# A helical minibinder against an antibiotic biosynthesis monooxygenase

The target is an antibiotic biosynthesis monooxygenase from Eubacteriales, or possibly one domain of it: MKAITFGILESKDGSEEALIKLIHEHMDAVKQQPGLKEGYVARAKGSPNKFLVASVWENEEAQQAAMVKLSGEPGAARNFLEMMQVLKGQPDFGNYLVESISKTPSE

The starting design is a 74-residue minibinder: MKEEKVIEMFEEAVKDLEEGEREKALRELKREIKKAIEENGKLTKVQAVQIAIKILMANHPKAFFEFLMKLAKQ

This is the structural model for those sequences.
């Protein structure tokens, strides 16, 4: 069963580019992890300092293994602390188990 | 900042977890701290932060960001 890590992150005014740079640095590490199916970084329409970040994992075990490995990487604490300096507040962040998938029936 | 302060911020960050999950997180913290001291003779601030992130990021994302926000205010 696939798993999703999902977050909404909002930067302080004027820190939008600093935040998205830190998000991309994090996602560069995430995309190297076994079992990642795809990742998304999106900017909210009409809110230049608000971002959606999502990663889709082949299963919960891959998601958990990736989080454990990423937490142990050199500089991980520094990257998260830098991110906290530019965030407006606590992100809305969570891990989800996929209940269903809806796809175009083009098969 | 002292490593004891990091432990206090961890305890505050996990205070709103369900009681069983909070107790488990605190046991894991104690276990990892003891292991670090056995391996290195002491616990550094950097090690304490790394341990906290390891415990919180995968399983307690809300507490994880609460911990980071407290840490950033130091």
């Amino acid at each position: 069963m696939k798993a999703i890590t999902f977050g909404i992150l909002e930067s302080k005014d004027g820190s939008e580019e600093a935040l998205i740079k830190l998000i991309h640095e994090h996602m560069d590490a995430v995309k190297q992890q076994p079992g990642l199916k795809e990742g998304y970084v999106a900017r909210a329409k009409g809110s230049p300092n608000k971002f959606l970040v999502a990663s889709v994992w082949e299963n919960e075990e891959a998601q958990q293994a990736a989080m454990v490995k990423l937490s142990g990487e050199p500089g991980a604490a520094r990257n998260f602390l830098e991110m906290m300096q530019v965030l407006k507040g606590q992100p809305d962040f969570g891990n989800y188990l996929v209940e269903s998938i809806s796809k175009t029936p083009s098969e | 900042m002292k490593e004891e302060k990091v432990i206090e911020m961890f305890e505050e960050a996990v205070k709103d977890l369900e009681e069983g999950e909070r107790e488990k997180a605190l046991r894991e913290l104690k276990r990892e701290i003891k292991k670090a001291i056995e391996e290195n003779g002491k616990l550094t601030k950097v090690q304490a932060v790394q341990i906290a992130i390891k415990i919180l990021m995968a399983n307690h994302p809300k507490a994880f960001f609460e911990f980071l926000m407290k840490l950033a205010k130091q």

The site spans a helical stretch of the target from M67 to Q85, a loop containing G89, Q90 and P91, and a strand containing F93. The binder meets it with helices 3 and 4 and the loop between them. All structures and binding effects described here come from computation, not from experiment.

## Trial 1: I33V

The short version for I33V: likely no change in binding. This helix 2 position has no stable contact with the target before or after losing a methyl group. The starting design remains the best design so far.

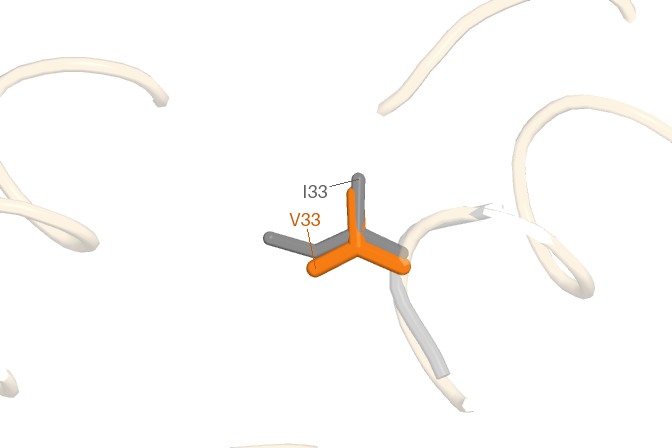
I33V, with no target residue near enough to draw; close-ups show old side chains gray, new ones orange and target residues blue. Each close-up shows one of several predicted models, with close polar atoms joined by dashes; the text counts only contacts that most of the models share.

## Trial 2: V49K/F64Y/L71I

With V49K/F64Y/L71I, predicted affinity falls, and no reliable pose emerges. Originally, binder V49 grazes target A77, while binder F64 and L71 rest against target F80 and L81, respectively. A charge, a hydroxyl or a changed branch point could each disturb these nonpolar contacts, and the trial cannot separate them.

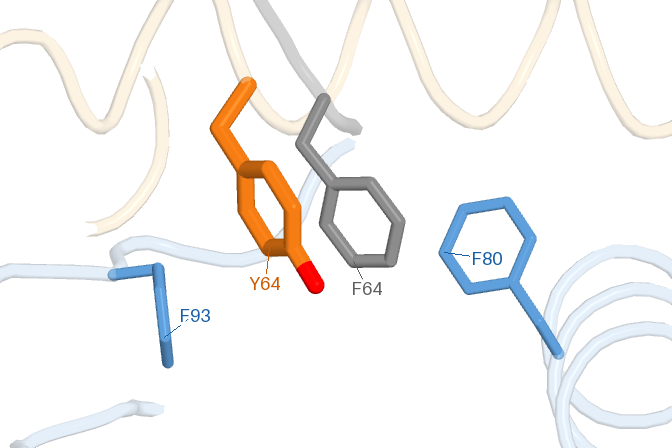
F64Y, with target F80 and F93.

## Trial 3: L68K

Mutant L68K has diminished predicted binding. The original leucine, on helix 4, lies against target F80 and M84. The variant cannot be placed with confidence, plausibly because burying lysine there strips water from a charged group without offering it a partner.

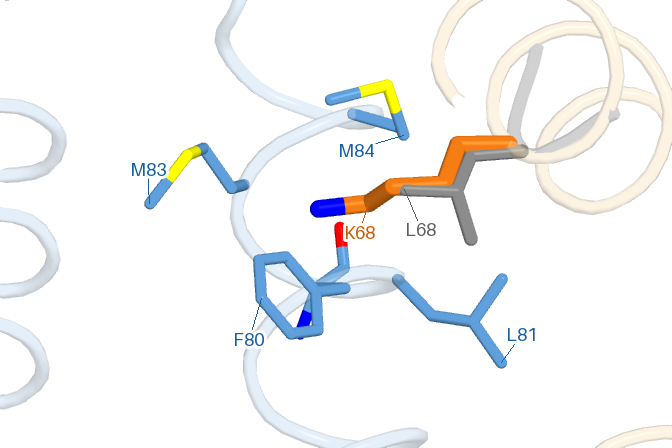
L68K laid onto the earlier pose, with target F80, L81, M83 and M84.

## Trial 4: I53K

For I53K, the short version is likely worse binding. Binder I53, on helix 3, touches target S71 and A77, whereas the lysine variant finds no convincing pose. This largely nonpolar surface probably accommodates a charge poorly.

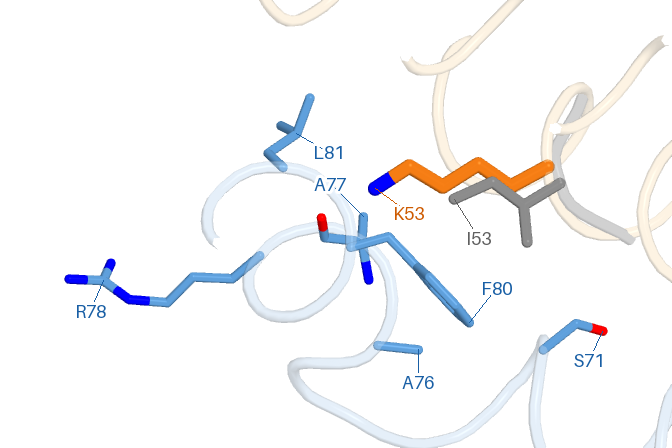
I53K laid onto the earlier pose, with target S71, A77, F80 and neighbors.

## Trial 5: E66L

With E66L, predicted affinity holds steady. The helix 4 glutamate only brushes target Q90, and leucine leans on it more fully. Added nonpolar contact with this polar residue seems to earn little, and the substitution is not kept.

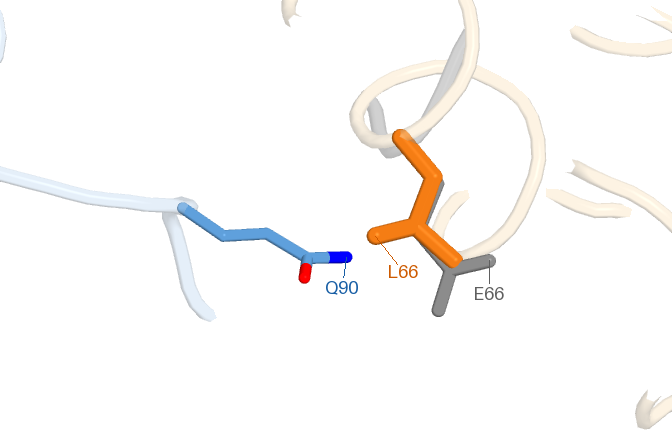
E66L, with target Q90.

## Trial 6: M57I/E66S/L68D

Mutant M57I/E66S/L68D shows sharply diminished predicted binding and no dependable pose. Binder M57 had reached target M67, L70, S71 and F80, while E66 had skimmed target Q90. Aspartate at binder position 68, facing target F80 and M84, is a suspect given the lysine result, but its effect is not isolated.

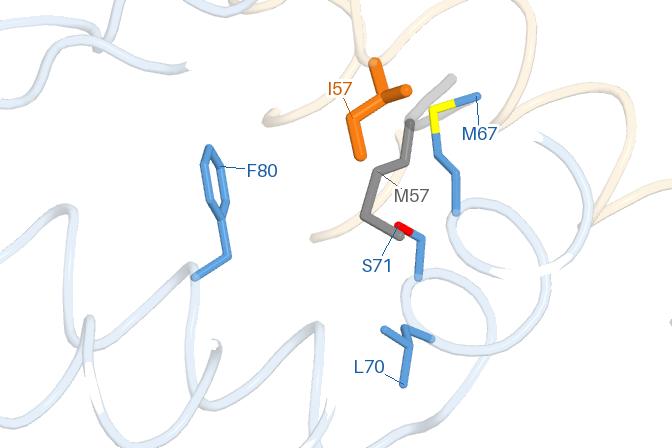
M57I, with target M67, L70, S71 and F80.

## Trial 7: I53L

In short, I53L likely leaves binding unchanged. Leucine keeps target A77 but gives up S71. Binder K54 gains target V68 as binder M57 loses target L70, so the contacts appear merely to be traded. The starting design stays.

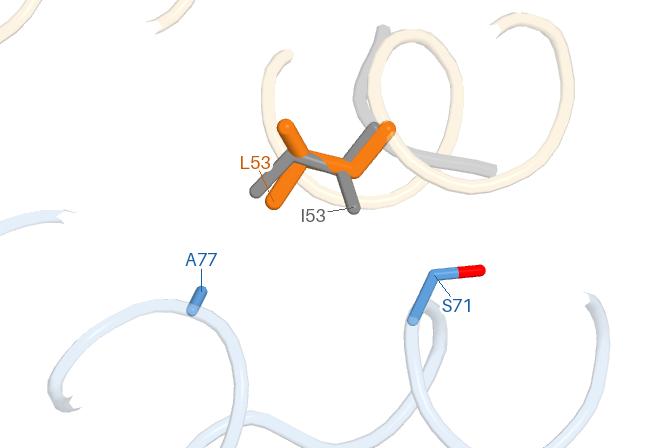
I53L, with target S71 and A77.

## Trial 8: K62R/F65Y/L68F

With K62R/F65Y/L68F, predicted affinity drops steeply, and the pose becomes uncertain. Originally, binder K62 makes a backbone hydrogen bond with target Q90, and binder F65 sits among target M84, Q90, P91 and F93. Enlarging both F65 and its helical neighbor L68 may crowd the interface, though no single substitution can be blamed.

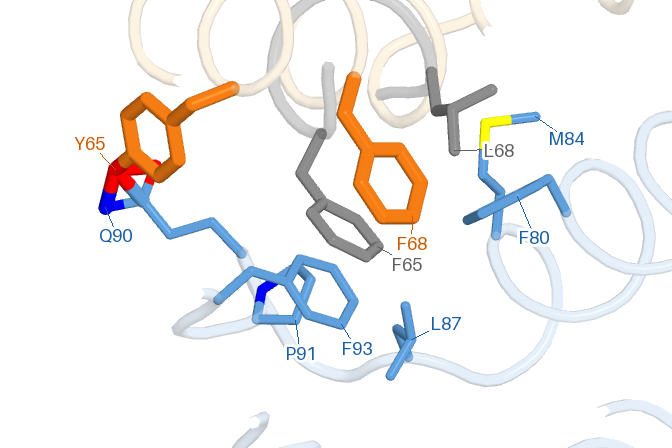
F65Y/L68F, with target F80, M84, L87, Q90, P91 and F93.

## Trial 9: M57A

Mutant M57A preserves predicted binding. Methionine's contacts with target M67, L70, S71 and F80 shrink to a light touch on S71. Binder I53 picks up target F80, perhaps compensating, while binder M69 loses target Q90. A side chain with many neighbors can thus be dispensable, although methionine is retained.

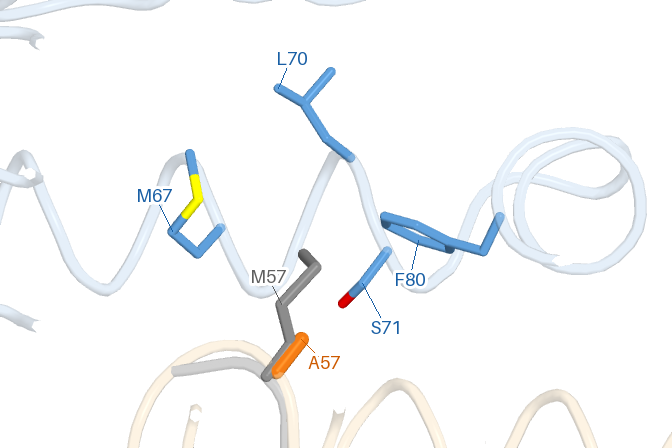
M57A, with target M67, L70, S71 and F80.

## Trial 10: I53V

The short version for I53V: likely no change in binding. Valine keeps target S71 and loses A77. The aliphatic side chains tried here seem interchangeable, and the starting design remains the best design so far.

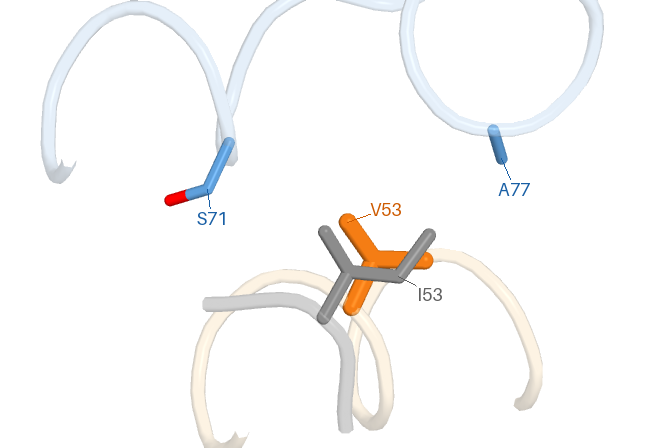
I53V, with target S71 and A77.

## Trial 11: Q50M/I53F/F65A

With Q50M/I53F/F65A, predicted affinity improves. On helix 3, M50 reaches target G72 where glutamine had no lasting contact, and F53 exchanges target S71 for F80 while keeping A77. On helix 4, A65 loses target M84 but still meets Q90, P91 and F93.

Binder F64 also gains target F93 and binder M69 gains target P91, while binder M57 loses target M67 and L70. Adding bulk on one helix and removing it from the other may let the binder settle more closely, but credit belongs to the set. All three substitutions are carried forward.

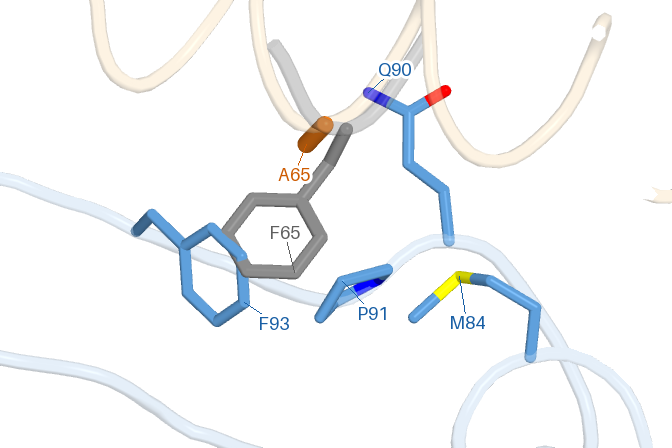
F65A, with target M84, Q90, P91 and F93.

## Trial 12: F53Y/K54Q/M69L

Mutant F53Y/K54Q/M69L has diminished predicted binding and adopts a different pose. Binder Y53 moves from target A77 and F80 to M67 and S71, hydrogen bonding to the serine, while Q54 loses lysine's faint contact with that same serine. Binder L69 leaves target M84 and the G89–P91 loop for A77. Losing the loop may matter, but the causes are entangled, and the trial 11 design stays.

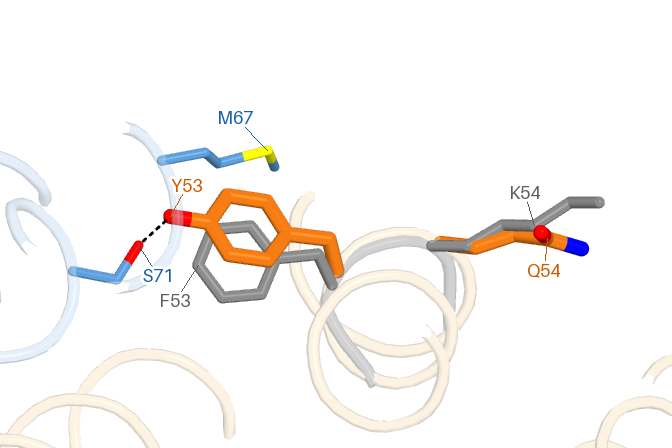
F53Y/K54Q, with the old binder laid onto the new pose beside target M67 and S71.

## Trial 13: M69F

In short, M69F likely gives much better binding. Phenylalanine meets the same target residues as methionine: M84, G89, Q90 and P91. Elsewhere, binder M57 regains target L70 and binder A65 loses target Q90. These contacts alone do not explain the gain, but a flat, rigid ring may fit the glycine- and proline-containing loop better than a flexible chain. F69 joins the best design so far.

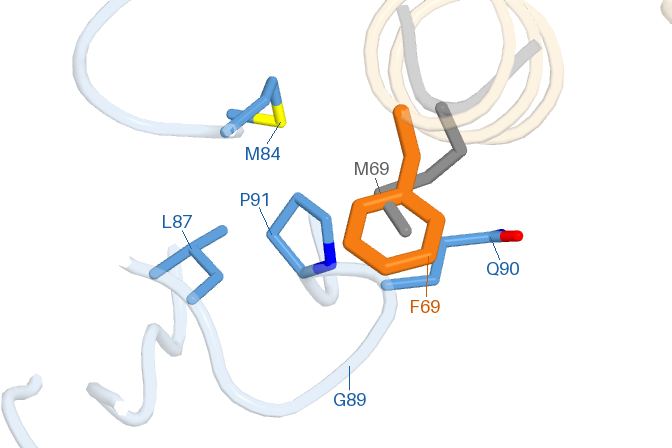
M69F, with target M84, L87, G89, Q90 and P91.

## Trial 14: L68E

With L68E, predicted affinity falls sharply and the pose changes. Glutamate abandons target F80 and M84 for S71, A76 and A77, forming a hydrogen bond with S71. As with lysine, the nonpolar patch apparently rejects a charge, and a hydrogen bond elsewhere does not compensate.

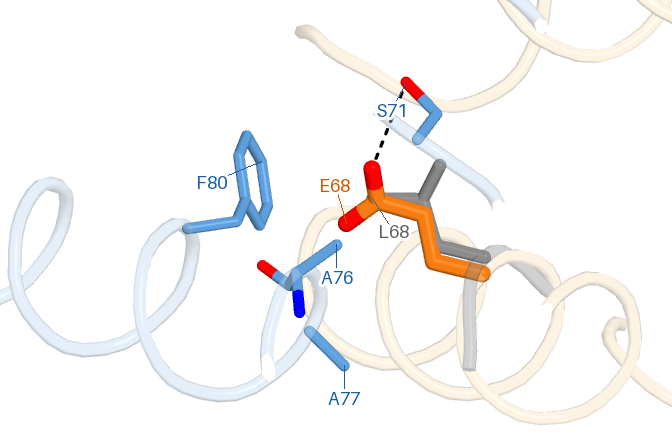
L68E, with the old binder laid onto the new pose beside target S71, A76, A77 and F80.

## Trial 15: F53Y

Mutant F53Y shows greatly enhanced predicted binding. The ring keeps target F80 and trades A77 for M67 and S71. Binder V46 now meets target P74, and binder V49 meets target A77 and L81. Meanwhile, binder M50 loses target A77, and binder M57 loses target L70 and S71.

No hydrogen bond is evident for the hydroxyl, so the benefit may come from reseating helix 3. The same substitution fared differently in trial 12, with other companions and without F69. Y53 is carried forward.

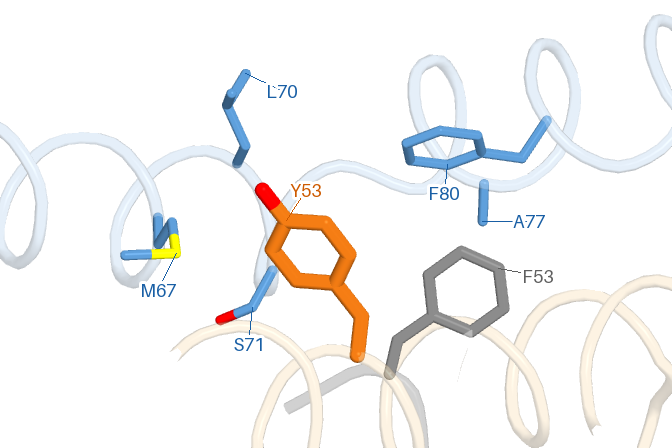
F53Y, with target M67, L70, S71, A77 and F80.

## Trial 16: L68M

For L68M, the short version is likely worse binding. Methionine keeps target F80 and M84 and adds L81, but binder F69 loses target P91. Hydrophobicity alone seems insufficient here, and leucine's compact, branched shape may seat helix 4 better.

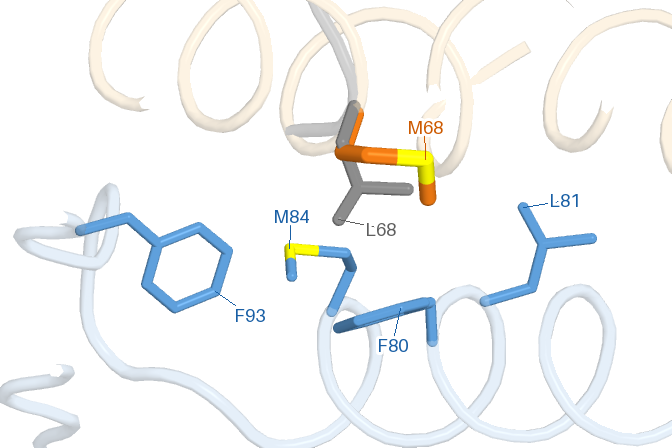
L68M, with target F80, L81, M84 and F93.

## Trial 17: K73A

With K73A, predicted affinity is retained. Lysine, near the binder's C-terminus, only grazes target M84, and alanine makes no stable contact. The position appears peripheral, and the substitution is not kept.

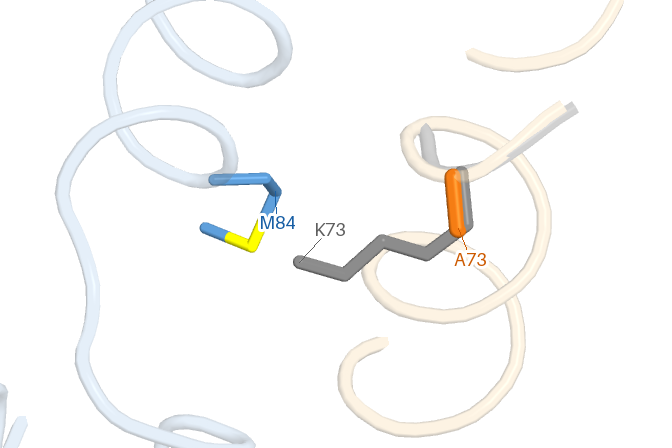
K73A, with target M84.

## Trial 18: Y53F/E66K/F69W

Mutant Y53F/E66K/F69W has diminished predicted binding. Binder F53 returns to target A77 and F80, and binder M57 regains target L70, S71 and F80, but the contacts that V46 and V49 gained in trial 15 disappear. Binder K66 loosens from target Q90, while W69 trades target P91 for L87. Undoing the tyrosine could account for the loss, so the effects of lysine and tryptophan remain unresolved.

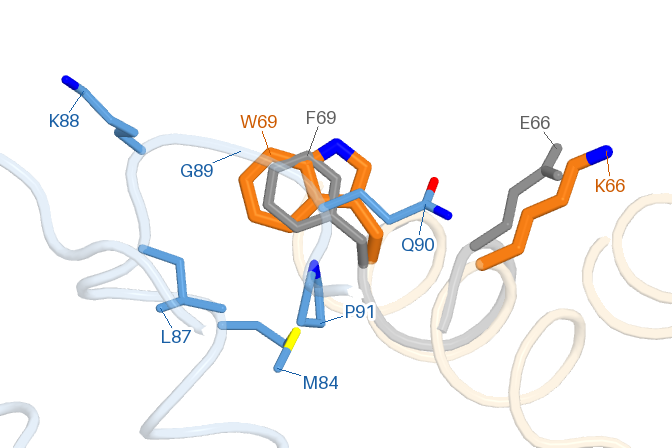
F69W/E66K, with target M84, L87, K88, G89, Q90 and P91.

## The final design

The best design overall comes from trial 15. It carries Q50M/I53Y/F65A/M69F, has a confidently modelled interface and is predicted to bind far better than the start: MKEEKVIEMFEEAVKDLEEGEREKALRELKREIKKAIEENGKLTKVQAVMIAYKILMANHPKAFAEFLFKLAKQ

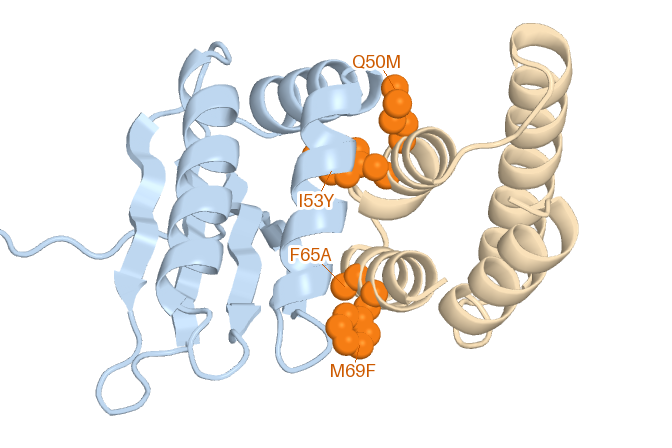
The final complex, with the target pale blue, the binder pale orange and side chains that differ from the start as orange spheres.

## What this target wants

The predictions favor a mostly nonpolar face with well-placed rings. Binder position 53 does best with tyrosine against target M67, S71 and F80, and position 69 with phenylalanine against target M84 and the G89–P91 loop. Position 68 favors leucine against target F80 and M84, where even methionine falls short.

Binder F64, V46 and V49 extend the nonpolar contact, while M50 and a small A65 are supported only as part of a combined change. At the margins, binder K62 forms a salt bridge with target D92, and backbone hydrogen bonds link binder M57 and A58 to target N95 and binder A72 to target Q85. These polar contacts are not tested individually.

The predictions argue against either charge at binder position 68, lysine at 53 and, less certainly, enlarging F65 and L68 together. Positions 33, 57, 66 and 73 tolerate the single substitutions tried. Throughout, the fit of a side chain appears to matter more than how many target residues it touches.